# Side-chain substitutions in a minibinder against an archaeal DUF3892 protein

The surface covered by this 94-residue helical minibinder was a patch of strands and loops on an archaeal DUF3892 domain-containing protein. It offered nonpolar side chains, several lysines and backbone groups available for hydrogen bonding.

Target sequence: MAKWADYLISEVKYGKNHLIEEVKFHTDVDGVISEPKMVDRSQIAHNVKNGKTYRIIFHSLKGWKLGNLINVLRVSGDYFIRIDKNKVDRDFLGQIPEF

Starting binder sequence: QSISEYYPQYLTAGKLLTDFFAERGDKKKERAYSNLYNLVKNKDDAGIRRFFKDNKKTIKEIYDQVKSTYEGKYDDSMILNAEALLELAEVFGQ

In silico complex, binder last:
Amino acid sequence: MAKWADYLISEVKYGKNHLIEEVKFHTDVDGVISEPKMVDRSQIAHNVKNGKTYRIIFHSLKGWKLGNLINVLRVSGDYFIRIDKNKVDRDFLGQIPEF
Amino acid sequence: QSISEYYPQYLTAGKLLTDFFAERGDKKKERAYSNLYNLVKNKDDAGIRRFFKDNKKTIKEIYDQVKSTYEGKYDDSMILNAEALLELAEVFGQ
Repeated sequence: MAKWADYLISEVKYGKNHLIEEVKFHTDVDGVISEPKMVDRSQIAHNVKNGKTYRIIFHSLKGWKLGNLINVLRVSGDYFIRIDKNKVDRDFLGQIPEF
Repeated sequence: QSISEYYPQYLTAGKLLTDFFAERGDKKKERAYSNLYNLVKNKDDAGIRRFFKDNKKTIKEIYDQVKSTYEGKYDDSMILNAEALLELAEVFGQ
């Protein structure tokens, strides 16, 4: 069926100033969620700017659950990556596992 | 059956519920979910299964409380974390 998004984020590593350092992301390969790969903050922002979509996913005993769409928000000449639309100077991908 | 591949999600959920009950002054539930967090952290499969078998009824009530608190918010991740624990309790409380 239709993909949930171009990329799906299951875990996050925050670094300095609560900005994303890396995420574990997956793709939907013929209806199957792939094994995770790593990608850094700037690549996420680049992909979103180029029209790719990211959403959060949750892995539990009954399978994968779809979470929020990820937004890249401009704040005072910088950008921040958030699941909400609050224009604050921190990234936030919701309450997902940190590695 | 092994639940080890879901430990990151359950660890997150355990911490969030610990904090949820700490904020509400419910020391008993705070300690219970702090203990769950440690069971998951230590990869204690038997302890985790026993926790959910013993607490199946309570975890449903907690899920309902979390859902009532966070329903309608833009960020549903707190509800999804509580749901992950409810799913585990449903499986182990057959």

Every structure and outcome here reflects how a prediction model saw the interface, and none was measured in a laboratory.

At the start, binder helix 1 lay against target F58 through L61, Q95 and P97. Helix 4 ran from target Q95 and F58 toward L61, K62 and K65, while the loop preceding it met target N68 and I83. Each round altered the working design, meaning the best one so far, and was judged against it.

## Round 1: Y74D and L80H

Binder Y74, in the loop, made a backbone hydrogen bond to target N68, and L80 in helix 4 rested on target F58. With both replaced, predicted affinity rose sharply, and the variant became the working design.

D74 kept the backbone bond and also touched target D84. H80 stayed on F58 while hydrogen bonding to the backbone of target L66. Histidine combines a flat ring with polar nitrogens, which may suit this spot, but neither substitution could be credited alone.

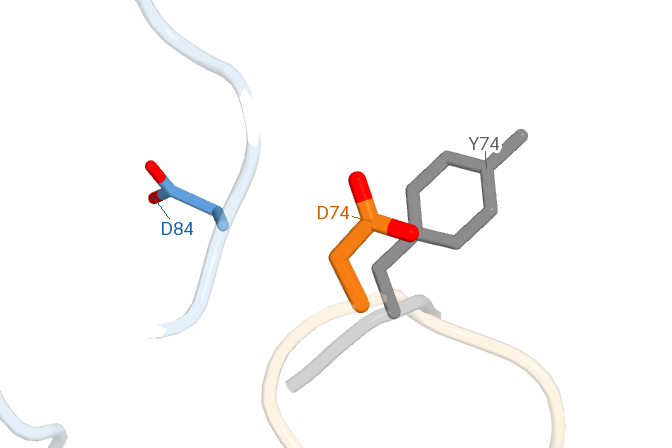
Y74D beside target D84, with the old side chain gray, the new one orange and the target blue. Here and below, any dashes link polar atoms that lie close in one sampled model; a bond that most other predictions lack is treated as absent in the text.

## Round 2: L16A

L16, in binder helix 1, lay against target Q95. Trimming it to alanine gave a better predicted binder, and the substitution was kept.

A16 still reached Q95, suggesting that leucine's bulk was unnecessary. Farther away, binder E87 shifted its hydrogen bond from the backbone of target K62 to that of L61, and binder E90 lost its salt bridge with K62.

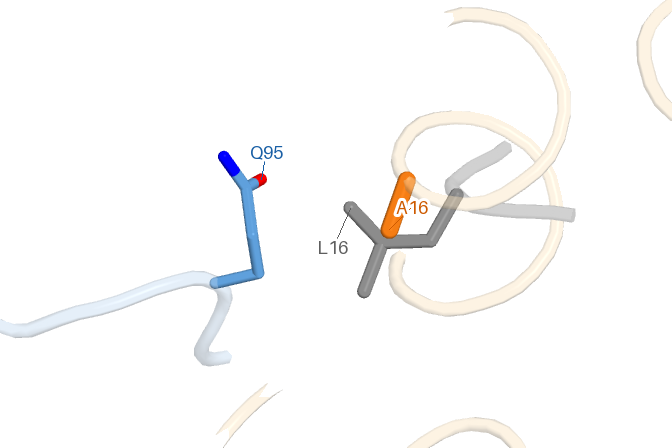
L16A beside target Q95.

## Round 3: D74Y and D76Q

Both aspartates made backbone hydrogen bonds to target N68. D74 also touched target D84, while D76, in helix 4, sat against target G67 and N68. The variant was predicted to bind much more weakly and was dropped.

Y74 preserved the contacts at its position, but Q76 only grazed N68, and binder H80 lost its bond to target L66. A poorer fit at the start of helix 4 seemed plausible, although the two effects were not separated.

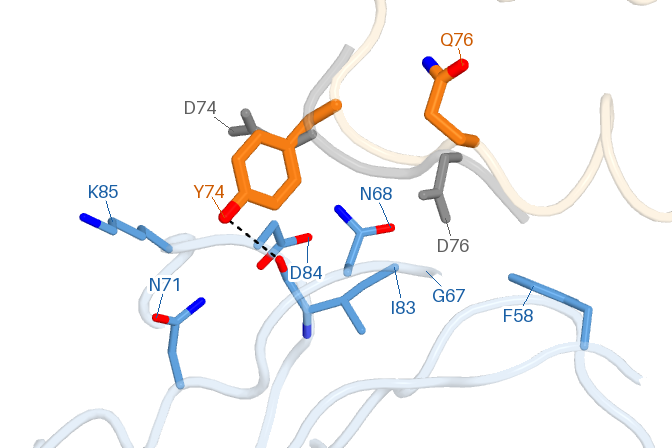
D74Y and D76Q with target residues including G67, N68 and D84.

## Round 4: S77N

Binder S77, in helix 4, nestled against target F58, G94 and Q95 and hydrogen bonded to the Q95 backbone. Predicted affinity fell steeply with asparagine, so serine stayed.

N77 bonded to the backbone of target L93 instead and exchanged contact with Q95 for I83. Neighboring binder D76 lost its G67 contact and its backbone bond to N68, though it formed a different bond to that target residue. The longer side chain probably fitted this confined space poorly.

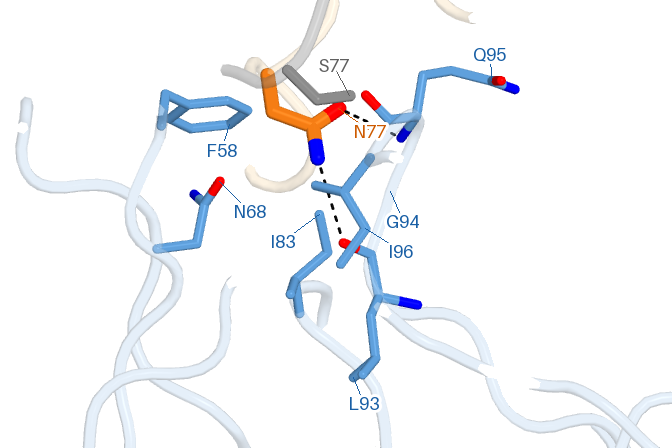
S77N with target residues including F58, L93, G94 and Q95.

## Round 5: D75S

D75, in the binder loop, leaned on target I83. The serine variant was a far poorer predicted binder and was set aside.

S75 found no lasting partner, and binder D76 came away from target G67. New contacts from binder S77 and M78 to target Q95 did not compensate. Serine may have been too short to brace the loop against I83.

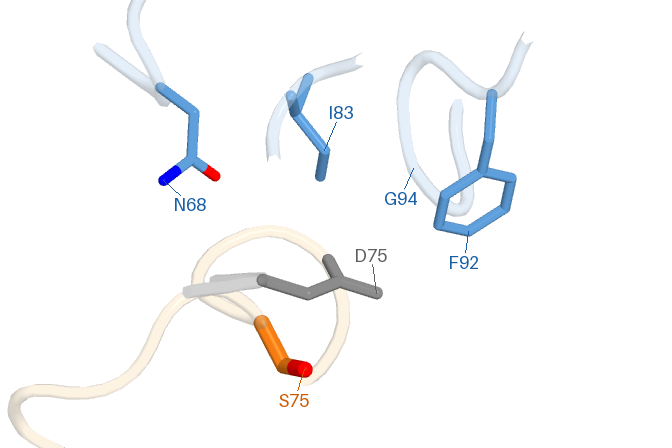
D75S near target N68, I83, F92 and G94.

## Round 6: N81L

From helix 4, binder N81 hydrogen bonded to the backbone of target Q95. Leucine brought a large fall in predicted affinity and was not kept.

L81 touched Q95, but a hydrocarbon side chain cannot replace an amide's hydrogen bond. Because the two residues are similar in size, the lost bond was the likeliest cause.

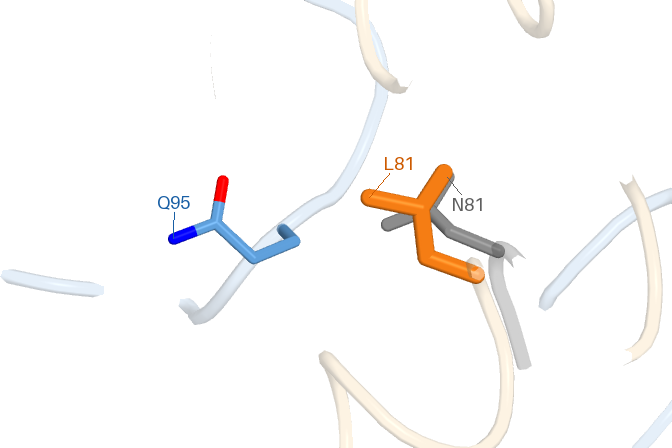
N81L beside target Q95.

## Round 7: P8L and D75K

Binder P8, in helix 1, met target P97, while D75 rested on target I83. Together the substitutions gave a much poorer predicted binder, leaving the working design unchanged.

L8 still met P97, whereas K75 left I83 and only brushed target N68 and F92. Losing I83 echoed round 5, though the charge reversal or the removal of proline could also have mattered.

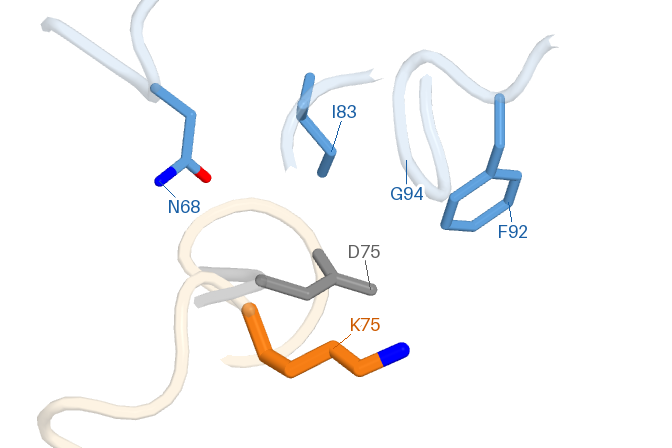
D75K near target N68, I83, F92 and G94.

## Round 8: Y6I and S77N

Y6, in binder helix 1, covered target H59, S60 and L61, and S77 sat against target F58, G94 and Q95. This pair was predicted to bind far more weakly and was discarded.

I6 no longer reached L61, and N77 made only glancing contacts, without the bond to the Q95 backbone. S77N had been costly by itself, so the effect of Y6I remained unclear.

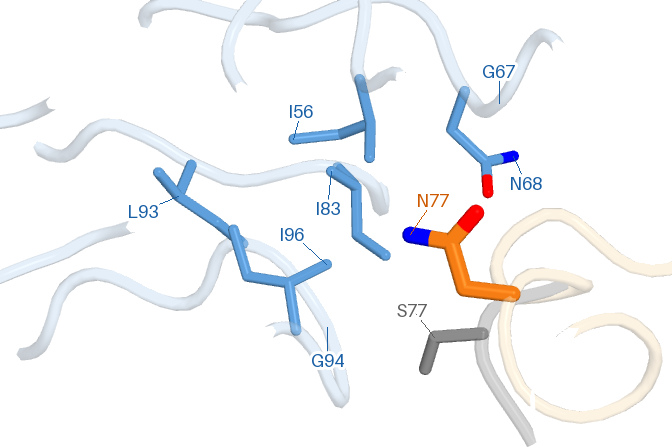
S77N with target residues including N68, I83, L93 and G94.

## Round 9: Q9E and H80W

Binder Q9, in helix 1, touched target H59, while H80 lay on target F58 and bonded to the L66 backbone. Predicted affinity fell by a wide margin, and neither substitution was retained.

E9 contacted F58 and H59. W80 spread across target I56, F58, L66 and G67 but lacked the hydrogen bond, and binder D76 and S77 both lost contacts. The larger ring may have displaced its neighbors, although the new charge at position 9 could have contributed.

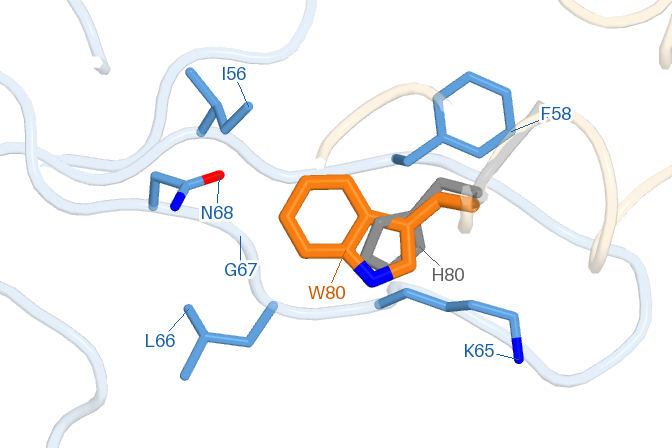
H80W with target residues including I56, F58, L66 and G67.

## Round 10: I62T and L88G

Binder I62, in helix 3, had no stable contact with the target, and L88, in helix 4, pressed on target L61. The variant was predicted to bind more tightly and became the working design.

T62 remained off the interface, and G88 scarcely reached L61. However, binder F92 now met L61, and binder M78 met target Q95. Removing leucine may have let helix 4 settle differently, but an indirect effect of I62T could not be excluded.

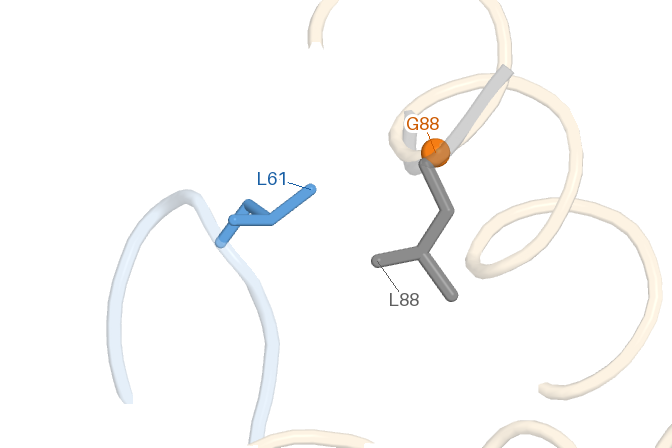
L88G beside target L61.

## Round 11: E87Y

Binder E87, in helix 4, touched target L61 and K62, bonded to the L61 backbone and formed a salt bridge with K65. Tyrosine left predicted affinity about the same, and glutamate stayed.

Y87 lay along target S60, L61 and K62 without those polar interactions, and binder E83 also lost its bridge to K65. Ring packing may have offset the losses, or the bridges may have contributed little.

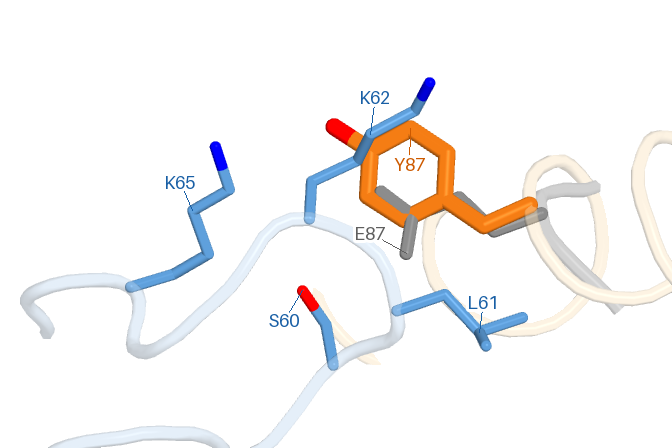
E87Y near target S60, L61, K62 and K65.

## Round 12: E5S and A16S

In binder helix 1, E5 contacted target H59 and A16 contacted target Q95. The double serine variant was a comparable predicted binder and was not adopted.

S5 only skimmed H59, while S16 held on to Q95, consistent with a small residue sufficing there. Binder D76 lost its packing against target G67 and N68 at no evident cost, so that loss alone probably did not explain earlier declines.

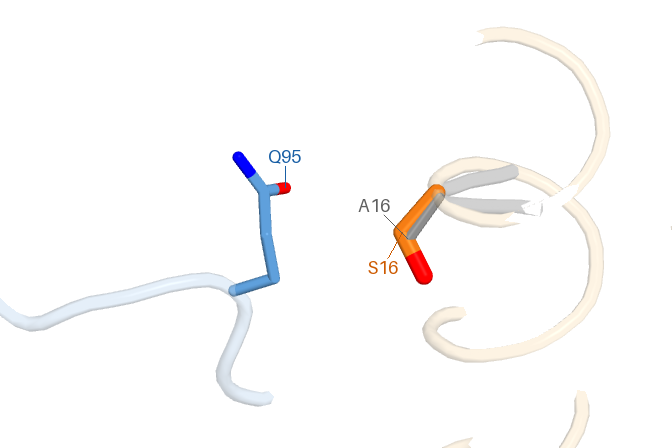
A16S beside target Q95.

## Round 13: Q9S and E87W

Binder Q9 rested on target H59, and E87 engaged target L61, K62 and K65. Predicted affinity hardly moved, so the working design stood.

S9 made faint contact with target H59 and P97, and W87 lay against L61 and K62. As in round 11, the salt bridges to K65 vanished, suggesting that they were dispensable with an aromatic residue here.

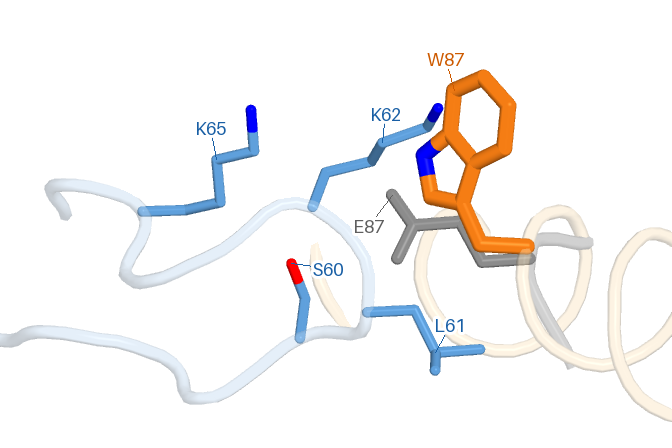
E87W near target S60, L61, K62 and K65.

## Round 14: Y6F and G88A

Binder Y6 spanned target H59, S60 and L61, while G88 lay just within reach of L61. The variant was predicted to bind about as tightly and was not carried forward.

F6 covered the same residues, and A88 remained marginal, although binder E87 lost its hold on L61. Tyrosine's hydroxyl appeared unnecessary, and an added methyl group at position 88 seemed tolerable.

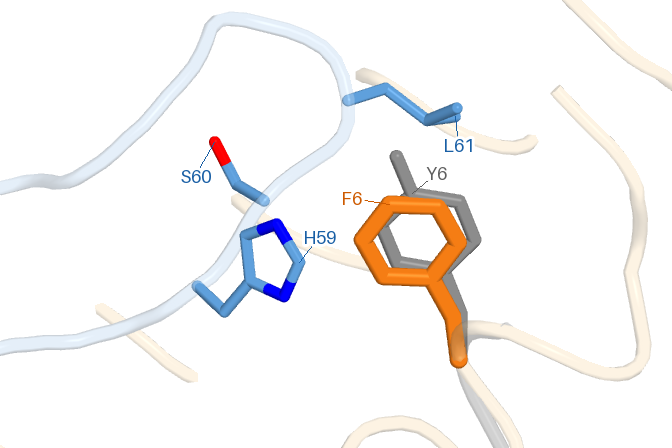
Y6F beside target H59, S60 and L61.

## Round 15: Y6F and T69E

Binder Y6, lying across target H59 through L61, was replaced along with T69, a helix 3 residue with no persistent target contact. Predicted affinity was essentially unchanged, and neither substitution was kept.

F6 reproduced tyrosine's contacts, and E69 gained none, supporting the idea that the ring supplied the packing at position 6.

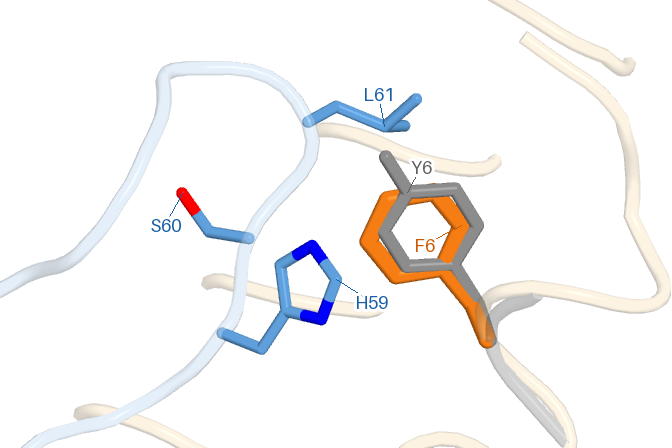
Y6F with target H59, S60 and L61.

## Round 16: E5L

E5, in binder helix 1, sat against target H59. Leucine gave a similar predicted binder, and glutamate remained.

L5 made only slight contact with H59, so this position probably contributed little.

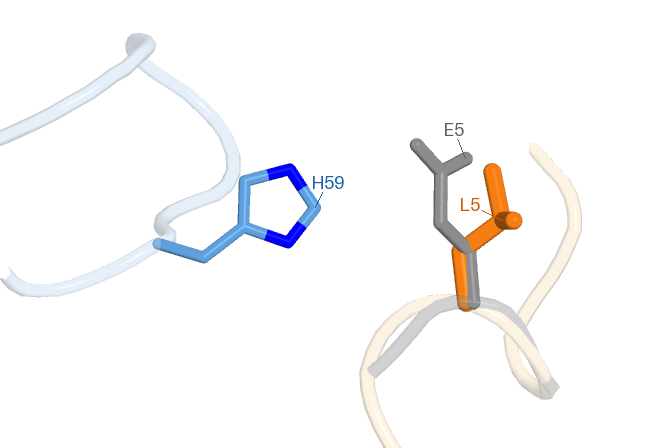
E5L beside target H59.

## The resulting design

The best design came from round 10. It carried L16A, I62T, Y74D, L80H and L88G and was predicted to bind far more tightly than the start.

Final binder sequence: QSISEYYPQYLTAGKALTDFFAERGDKKKERAYSNLYNLVKNKDDAGIRRFFKDNKKTIKETYDQVKSTYEGKDDDSMIHNAEALLEGAEVFGQ

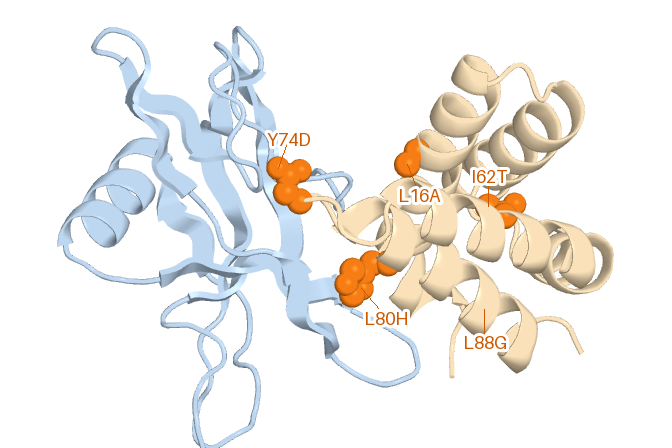
The whole final complex, with the target pale blue, the binder pale orange and side chains that differ from the start as orange spheres.

## What the predictions favored

The interface appeared to depend most on the binder loop and early helix 4, where compact polar residues met the target's backbone. The predictions favored aspartate at 75 against target I83, and serine at 77 and asparagine at 81 bonding to the backbone of target Q95. Paired substitutions also supported aspartates at 74 and 76, near target D84 and N68, and histidine at 80, between target F58 and L66.

Elsewhere on the binder, small residues suited position 16 and, less certainly, 88. Tyrosine or phenylalanine served at 6, glutamate or a large aromatic residue served at 87, and position 5 was permissive. The changes to avoid were those that enlarged 77, made 81 nonpolar, pulled 75 off target I83 or, probably, added bulk at 76 or 80.